Designing a minibinder for a Lactobacillus SMI1/KNR4 family protein

The target was an SMI1/KNR4 family protein from Lactobacillus: MDNIIDNINLISKKCSVDVPIFGFGGVYYCKFKLNPPVAENKINRLSGISVPNDLIEFWIQANGAELFIDSFQGIELGGARCRIYTIEYVLNQLVKTPNYLPILWLRDEGEMGINLDRYNQKQSYLTYPGIEEQYFDFSFKQWLETYLACNGNPFWNLV

The starting design was an 86-residue minibinder: MSEKEREIDEVIDSLKEEFFKRYPDLSEGQREILEKAFEIQKELAKLALGLPEEFRLAAIYGLKELAKRFLIVVDDSGIPTFYLLR

Folding the sequences together gives this model.
């Protein structure tokens, strides 16, 4: 049951309505956008790359997403607070940095990614946004569950 | 509905009641928006049930406990309203 995509679809009526979200300074209306599921032939391009299964499972359901898009009276203002990259974008970035998968961008915080060597060694692998040498003790799925449960707020900045 | 999900609902409903007591002069429209925001918060918080205890406790105790740890402002932001984006 505990499915992130089902939760987003529930709260946003399948991304069809603006959703009132508690944030800093009050309640903000937000949109959610989930891309169509990844095409099967794109998954085959991961052959030989140790991508975490929970990220693959996310792409199978949504090939990227824009979460917490601030809106005012139905009009989008700025970008999403969190933009999860498509498989195509991630694969294109691997050419330059074969040990590092950039996976998402956080507005005002920076990029998060996966250190593949650490992932393969069963170590913490999910980078803090904008910092490649600090790692969350979460899987991608656990991080995203936490981020959503915290209303798209940078929960790690409080410690 | 599991017992943990019921506990989240009850904690957030309790925080909602406390909030409306603190801000009794909200318009009917403001209350309706906040009611919806608290209902959305229940669903988001349920994603935390499989997480480390620290985040699970925050989800169970709702916005008040979360604000103590993560600058999610319920008490510090004053009255929730519609805001222009930054």
């Amino acid at each position: 049951m505990d499915n992130i995509i089902d939760n987003i679809n529930l709260i946003s009526k399948k991304c069809s309505v603006d959703v009132p979200i508690f944030g800093f300074g009050g309640v903000y209306y937000c949109k959610f956008k989930l891309n169509p599921p990844v095409a099967e032939n794109k998954i085959n391009r991961l052959s030989g790359i140790s991508v975490p299964n929970d990220l693959i499972e996310f792409w199978i359901q949504a090939n990227g997403a824009e979460l917490f898009i601030d809106s005012f009276q139905g009009i989008e203002l700025g970008g999403a607070r969190c933009r999860i990259y498509t498989i195509e974008y991630v694969l294109n970035q691997l050419v330059k940095t074969p040990n590092y998968l950039p996976i998402l961008w956080l507005r005002d915080e920076g990029e998060m990614g996966i250190n593949l060597d650490r992932y393969n060694q069963k170590q913490s692998y999910l980078t803090y946004p904008g910092i490649e040498e600090q790692y969350f003790d979460f899987s991608f799925k656990q991080w995203l569950e936490t981020y959503l449960a915290c209303n798209g707020n940078p929960f790690w900045n409080l410690v | 509905m599991s017992e943990k999900e019921r506990e989240i609902d009850e904690v957030i409903d309790s925080l909602k009641e406390e909030f409306f007591k603190r801000y009794p002069d909200l318009s009917e429209g403001q209350r309706e928006i906040l009611e919806k925001a608290f209902e959305i918060q229940k669903e988001l918080a349920k994603l935390a049930l499989g997480l480390p205890e620290e985040f699970r406790l925050a989800a169970i105790y709702g916005l008040k406990e979360l604000a103590k740890r993560f600058l999610i402002v319920v008490d510090d932001s004053g009255i929730p309203t519609f805001y222009l984006l930054r």

All structures and binding outcomes described here were computed, and none was measured in a lab.

The first design carried L34M, I72D and L84F, and the predicted effect relative to the start was positive. In the binder's second helix, Leu34 had rested against the target's Phe22. The longer, more flexible methionine reached Val27 as well, which may have improved the hydrophobic fit. Binder position 72 had no lasting contact before or after, and Phe84 only grazed the target's Phe72. The binder also shifted on the target, so no single mutation could take the credit. This design became the incumbent, and all three mutations were carried forward.

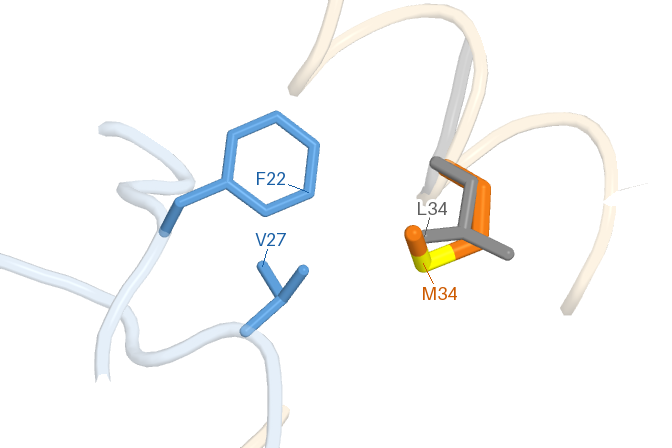
L34M beside the target's Phe22 and Val27, with the old side chain in gray, the new one in orange and target residues in blue. Dashes in these pictures mark polar contacts in a single prediction; some don't hold up in repeat predictions, and the text doesn't count them.

Adding E43V, R69W and R86S to the incumbent had a negative predicted effect. Glu43, in the binder's second helix, had made a backbone hydrogen bond to the target's Asn7, whereas valine lay against Asn7, Leu10 and Ile11 without it. Binder Trp69 kept the arginine's contact with the target's Phe24 but not Leu158, and Ser86 gave up a faint contact with the target's Gln73. These small losses may have added up, and the incumbent stayed.

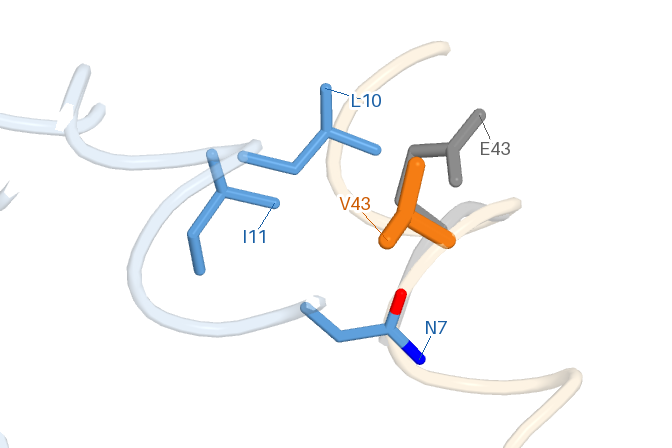
E43V with the target's Asn7, Leu10 and Ile11.

For E43Y with Y61V, the predicted effect was strongly negative. Binder Tyr43 preserved the backbone hydrogen bond to the target's Asn7 and touched Leu10 as well as Ile11. In the binder's third helix, Val61 lost the tyrosine's light touch on the target's Leu158 and Val159. Elsewhere the binder gained contact with the target's Phe72, while its Leu47 parted from the target's Glu145. This mixed picture did not explain so large a drop.

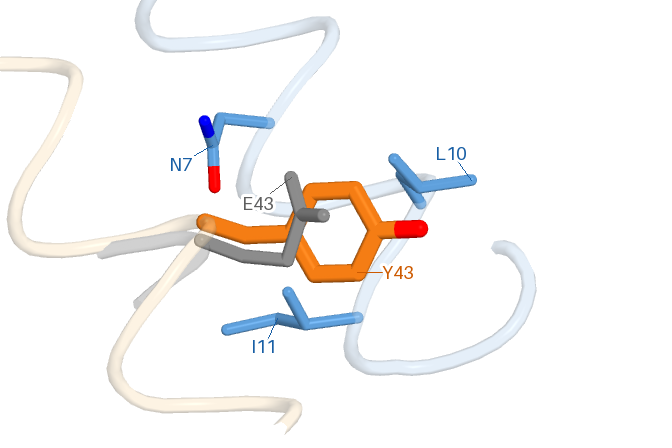
E43Y alongside the target's Asn7, Leu10 and Ile11.

The combination of Q41V, P80K and Y83F was strongly negative in the prediction. Gln41, in the binder's second helix, had hydrogen-bonded to the target's Asn151 and the backbone of Ala149. Valine still touched the target's Phe22 and Asn151, but its side chain cannot form hydrogen bonds, a plausible source of the loss. Binder Lys80 also dropped the proline's slight contact with the target's Gly25, while position 83 had no persistent contact either way.

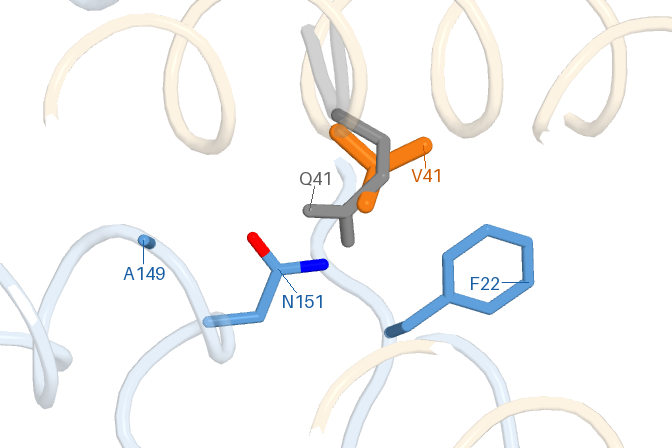
Q41V with the target's Phe22, Ala149 and Asn151.

Next came M34W and L44Y, whose predicted effect was strongly negative. The binder could no longer be placed on the target with confidence, so its new contacts were unknown. In the incumbent's second helix, Met34 had covered the target's Phe22 and Val27, and Leu44 had sat against the target's Ile11 and Leu148. That aliphatic pair may suit leucine better than a bulkier ring with a polar hydroxyl.

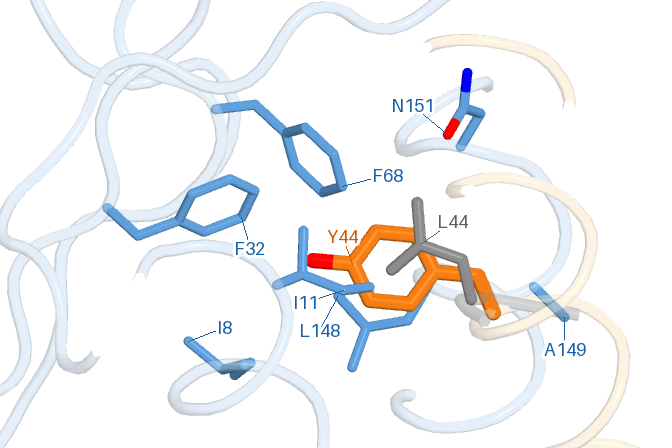
L44Y among target residues including Ile11, Phe32, Phe68 and Leu148.

A design with A59E, T81S and L85F gave a strongly negative predicted effect, with no reliable binding position. Ala59, in the binder's third helix, had been just within reach of the target's Thr146 and Cys150, where a larger, charged glutamate might be hard to accommodate. Binder Thr81 had skimmed the target's Gly25 to Val27, and Leu85, in the binder's strand, had lain along the target's Val27, Tyr28 and Tyr29. Any of the three could have been responsible.

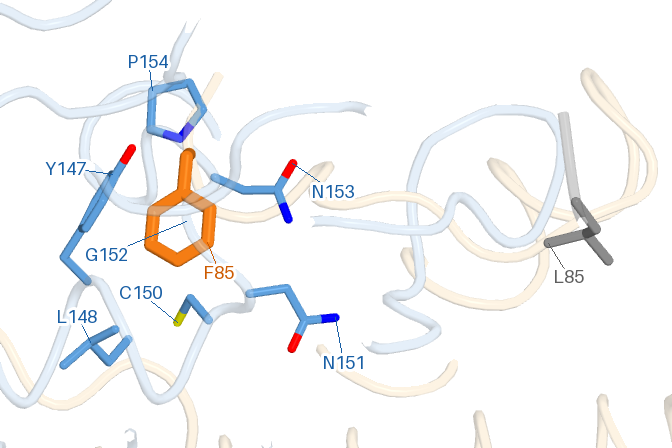
L85F, with the variant laid onto the earlier design's pose, and target residues including Tyr147, Cys150 and Asn153.

Pairing L44T with Y83D produced a large negative predicted effect and left the binder's placement uncertain. Threonine is shorter and more polar than leucine, so it may have covered the target's Ile11 and Leu148 poorly. Binder Tyr83 had no stable target contact to lose, but aspartate is generally unfavorable in a strand and could have disturbed the binder's own fold.

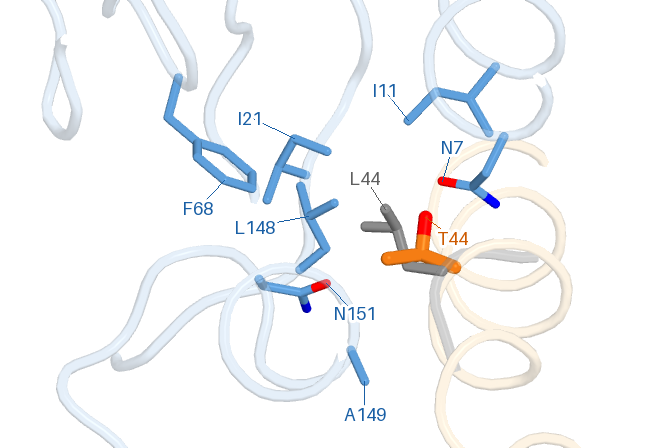
L44T among target residues including Ile11, Ile21 and Leu148.

With I33L, A45V and L47K, all in the binder's second helix, the predicted effect was strongly negative, and no trustworthy complex emerged. Binder Leu47 had bridged the target's Asn3, Ile4 and Asn7 on one side and Glu145 and Leu148 on the other. Lysine might have paired with that glutamate, but it would also have brought a charge close to hydrophobic side chains. Binder Ile33 and Ala45 had made only marginal contacts, though their mutations could not be ruled out as causes.

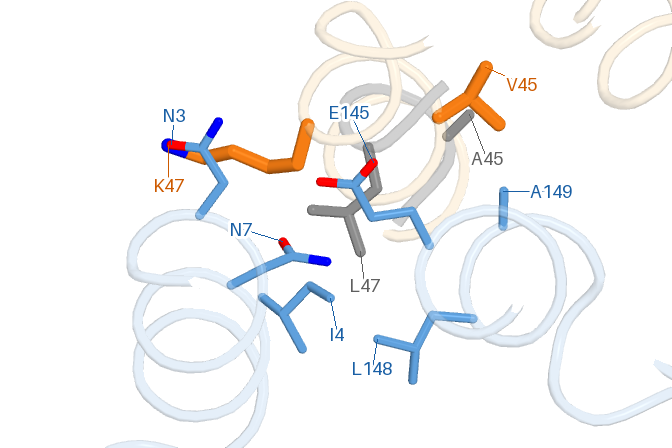
L47K and A45V with the target's Asn3, Ile4, Asn7, Glu145, Leu148 and Ala149.

The predicted effect of K36W with Q41L was negative. In the binder's second helix, Trp36 extended the lysine's contact with the target's Pro20 to Val19. Binder Leu41 stayed against the target's Phe22 but gave up the hydrogen bonds to Ala149 and Asn151. As with valine earlier, this suggested that hydrophobic contact was a poor substitute for glutamine's amide.

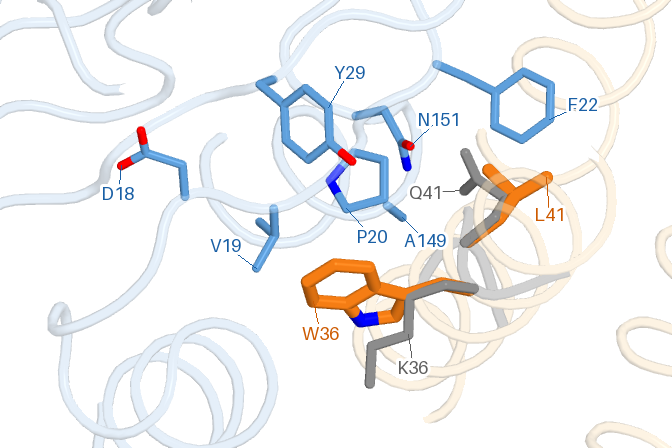
Q41L and K36W with target residues including Val19, Pro20, Phe22, Ala149 and Asn151.

Together, A37G, L51V and F70Y had a strongly negative predicted effect. Binder Ala37 had nestled against the target's Pro20, Phe22 and Val27, which glycine left largely uncovered. In a binder loop, the shorter Val51 scarcely reached the target's Gln142 and Glu145. Binder Tyr70 added contact with the target's Val27, but the hydrogen bond from Gln41 to the target's Ala149 disappeared. Looser packing, and perhaps glycine's tendency to destabilize helices, probably outweighed the gain.

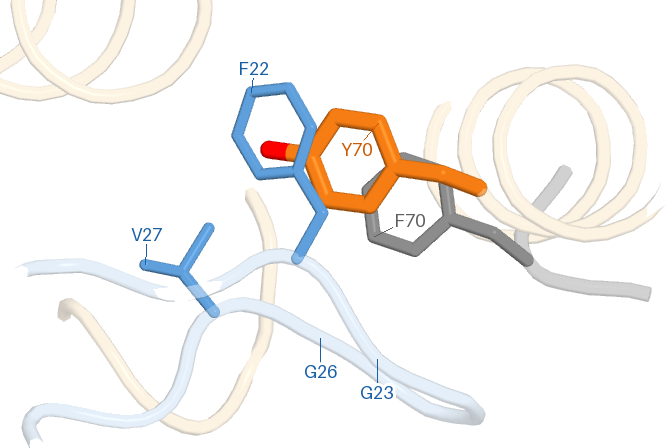
F70Y with the target's Phe22, Gly23, Gly26 and Val27.

L44Y returned alongside G62I, and the predicted effect was strongly negative, with no dependable arrangement of the two proteins. Gly62, in the binder's third helix, had lightly touched the target's Cys150 and Leu158, and there may have been little room there for isoleucine. All three designs replacing binder Leu44 had now lost a clear binding position. That pointed to the leucine's importance, although it was never changed alone.

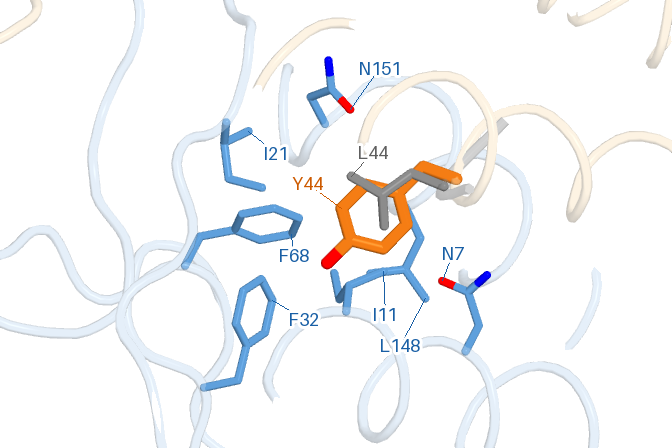
L44Y among target residues including Asn7, Ile11, Ile21 and Leu148.

E65I and R86I came out negative in the prediction. Glu65, in the binder's third helix, had leaned on the target's Leu158, while isoleucine only brushed Leu158 and Val159. At the binder's C-terminus, Ile86 lost the arginine's faint contact with the target's Gln73. Placing a more hydrophobic residue near a target leucine had not produced closer packing.

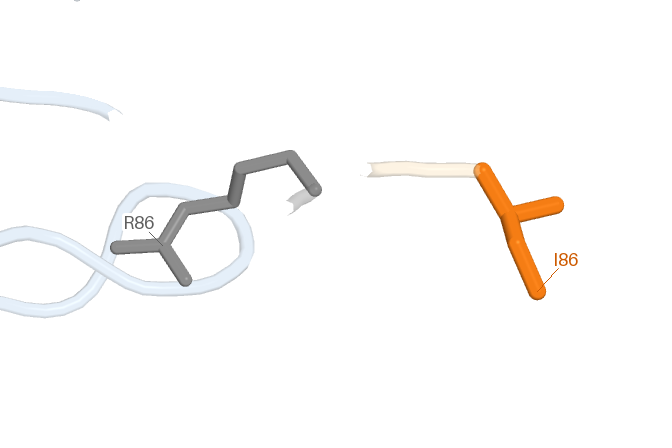
R86I, with the old binder laid onto the new pose and no target residue close enough to be drawn.

Another design combined A48L, E65D and F70V, for a negative predicted effect. Binder Leu48 made fuller contact with the target's Ala149 than alanine had, and Asp65 still reached the target's Leu158. In the binder's third helix, however, Phe70 had spanned the target's Phe22 and Gly26, and valine retained only Phe22. Losing the broad ring may have mattered, as may binder Leu51's separation from the target's Glu145.

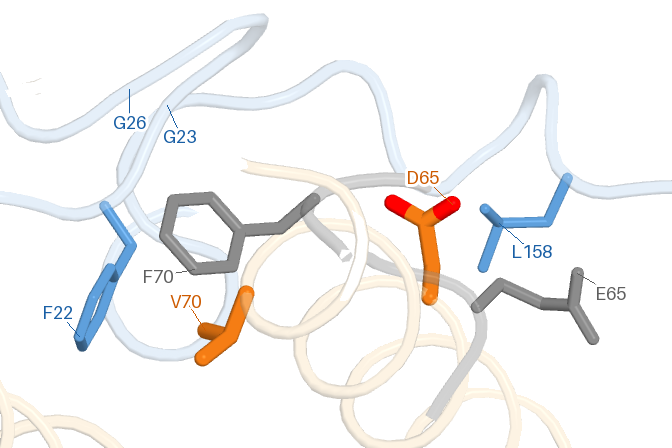
F70V and E65D with the target's Phe22, Gly23, Gly26 and Leu158.

When L51Y, F55W and Y83W were introduced, the predicted effect was strongly negative, and the complex was too uncertain to interpret. Binder Leu51 had lain against the target's Gln142 and Glu145, and binder Phe55 against the target's Asp137, Phe138 and Gln142. Each mutation enlarged a side chain, so crowding was a possible explanation.

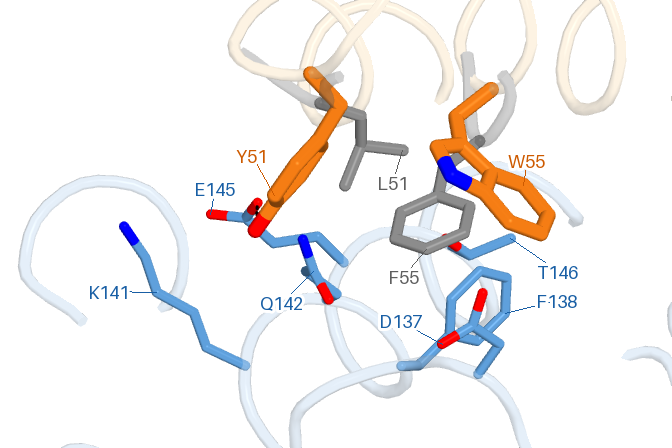
F55W and L51Y with the target's Asp137, Phe138, Lys141, Gln142, Glu145 and Thr146.

M34W, this time with R86K, had a negative predicted effect. Binder Trp34 kept methionine's contacts with the target's Phe22 and Val27 and added Gly26, while Lys86 lost the light touch on the target's Gln73. The contacts offered no clear reason for the decline. Still, tryptophan was compatible with a defined complex here, which cast further suspicion on L44Y in their earlier pairing.

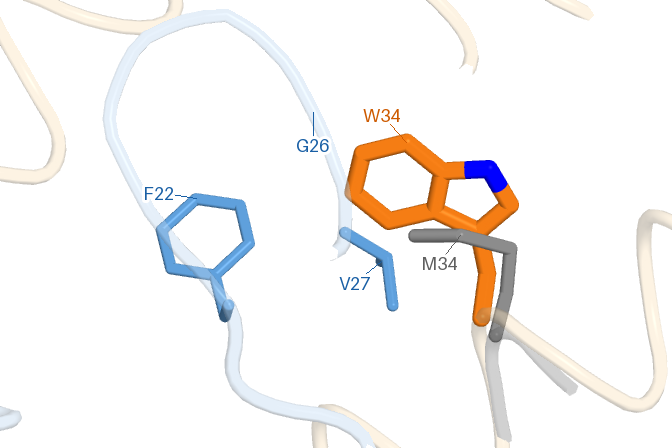
M34W beside the target's Phe22, Gly26 and Val27.

For L47T and E65Y, the prediction was a large negative effect. Binder Thr47 formed hydrogen bonds to the backbone of the target's Glu145 and Ala149 but lost leucine's reach to Asn3 and Ile4. Binder Tyr65 stayed against the target's Leu158, and Arg86 gained a backbone hydrogen bond with the target's Gln73. Read alongside L47K, this suggested that hydrophobic coverage at position 47 was worth more than added polar interactions.

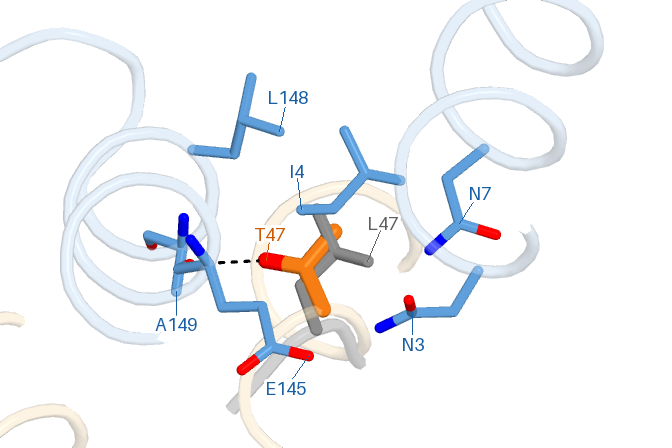
L47T with the target's Asn3, Ile4, Asn7, Glu145, Leu148 and Ala149.

The predicted effect of K36R and L66F was negative. Binder Arg36 remained on the target's Pro20 and added a hydrogen bond to the backbone of Asp18. In the binder's third helix, Leu66 had touched the target's Cys150, Asn153 and Leu158. Phenylalanine kept Asn153 but traded the others for Phe22, Gly23 and Phe24. These exchanges did not readily account for the result, and the first design remained the incumbent.

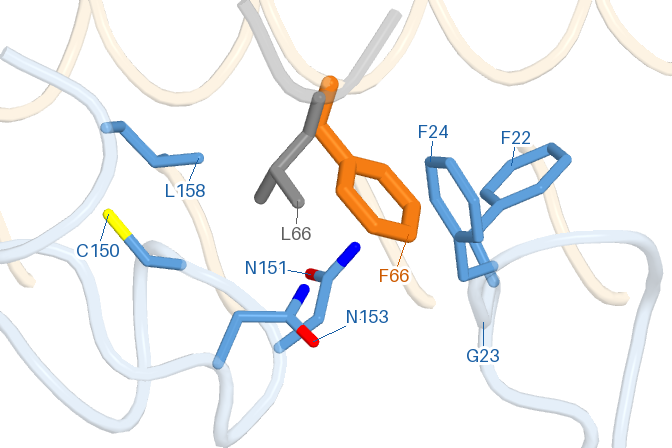
L66F with target residues including Phe22, Gly23, Phe24, Cys150, Asn153 and Leu158.

A design with A45M and F55L had a positive predicted effect. In the binder's second helix, Met45 settled against the target's Ala149, which alanine had hardly reached. In its third helix, Leu55 kept contact with the target's Phe138 while releasing Asp137 and Gln142. Nearby, binder Leu51 picked up the target's Thr146 and binder Pro52 met Gln142, although some contacts elsewhere were lost. Flexible methionine may have filled a gap that suited the earlier, branched valine less well, and the smaller leucine may have let the loop sit closer. Neither was tested alone, and both were kept.

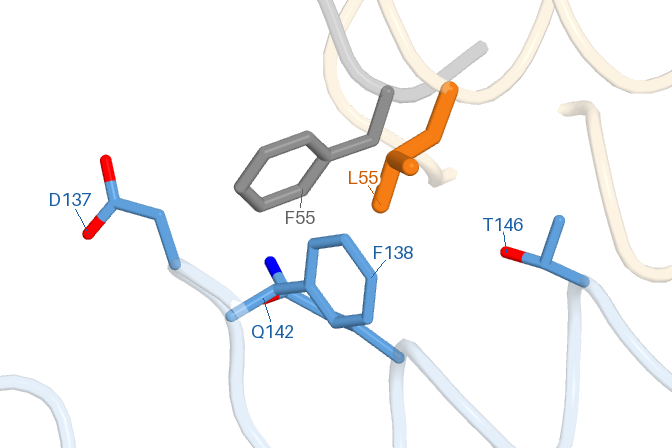
F55L with the target's Asp137, Phe138, Gln142 and Thr146.

That design was the best overall. Carrying L34M, A45M, F55L, I72D and L84F, it had a strongly positive predicted effect relative to the start and a confidently modelled interface.

Its sequence was: MSEKEREIDEVIDSLKEEFFKRYPDLSEGQREIMEKAFEIQKELMKLALGLPEELRLAAIYGLKELAKRFLDVVDDSGIPTFYFLR

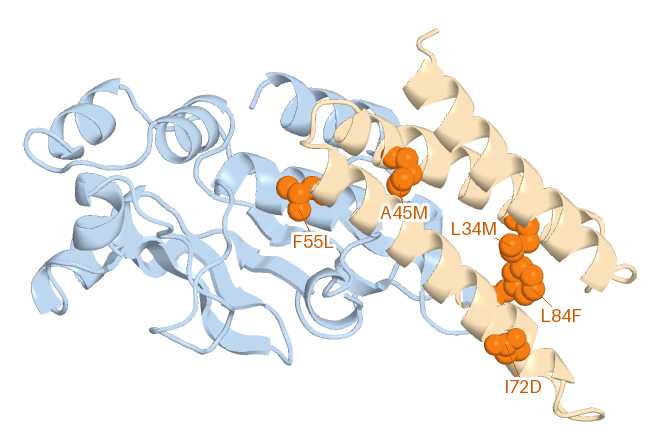
The whole final complex, with the target in pale blue, the binder in pale orange and side chains that differ from the start as orange spheres.

Against this target, the predictions favored a binder whose second helix presented a mostly hydrophobic face. Its Met34, small Ala37 and Phe38 gathered around the target's Phe22, and its Ile40 covered the target's Ile11, Val19 and Pro20. Leucines at binder positions 44 and 47 bridged the target's N-terminal helix and Leu148, with Met45 beside them. Within that face, the favored polar residue was Gln41, hydrogen-bonded to the target's Ala149 and Asn151.

Around this core, the predictions favored leucines at binder positions 51, 55 and 66, with Arg69 and Phe70 along the target's Phe22 to Gly25 stretch. In the final complex, binder Tyr83 and Leu85 paired backbone to backbone with the target's Gly25, Val27 and Tyr29, and binder Arg86 did so with the target's Gln73.

Because mutations always came in groups, the cautions are inferences. The predictions disfavored designs that made binder position 41 hydrophobic, put polar or charged groups at 44 or 47, shrank Ala37 to glycine, or placed larger aromatics at 34, 51 and 55. They favored well-fitted aliphatic side chains around an intact Gln41 over extra bulk or extra hydrogen bonds.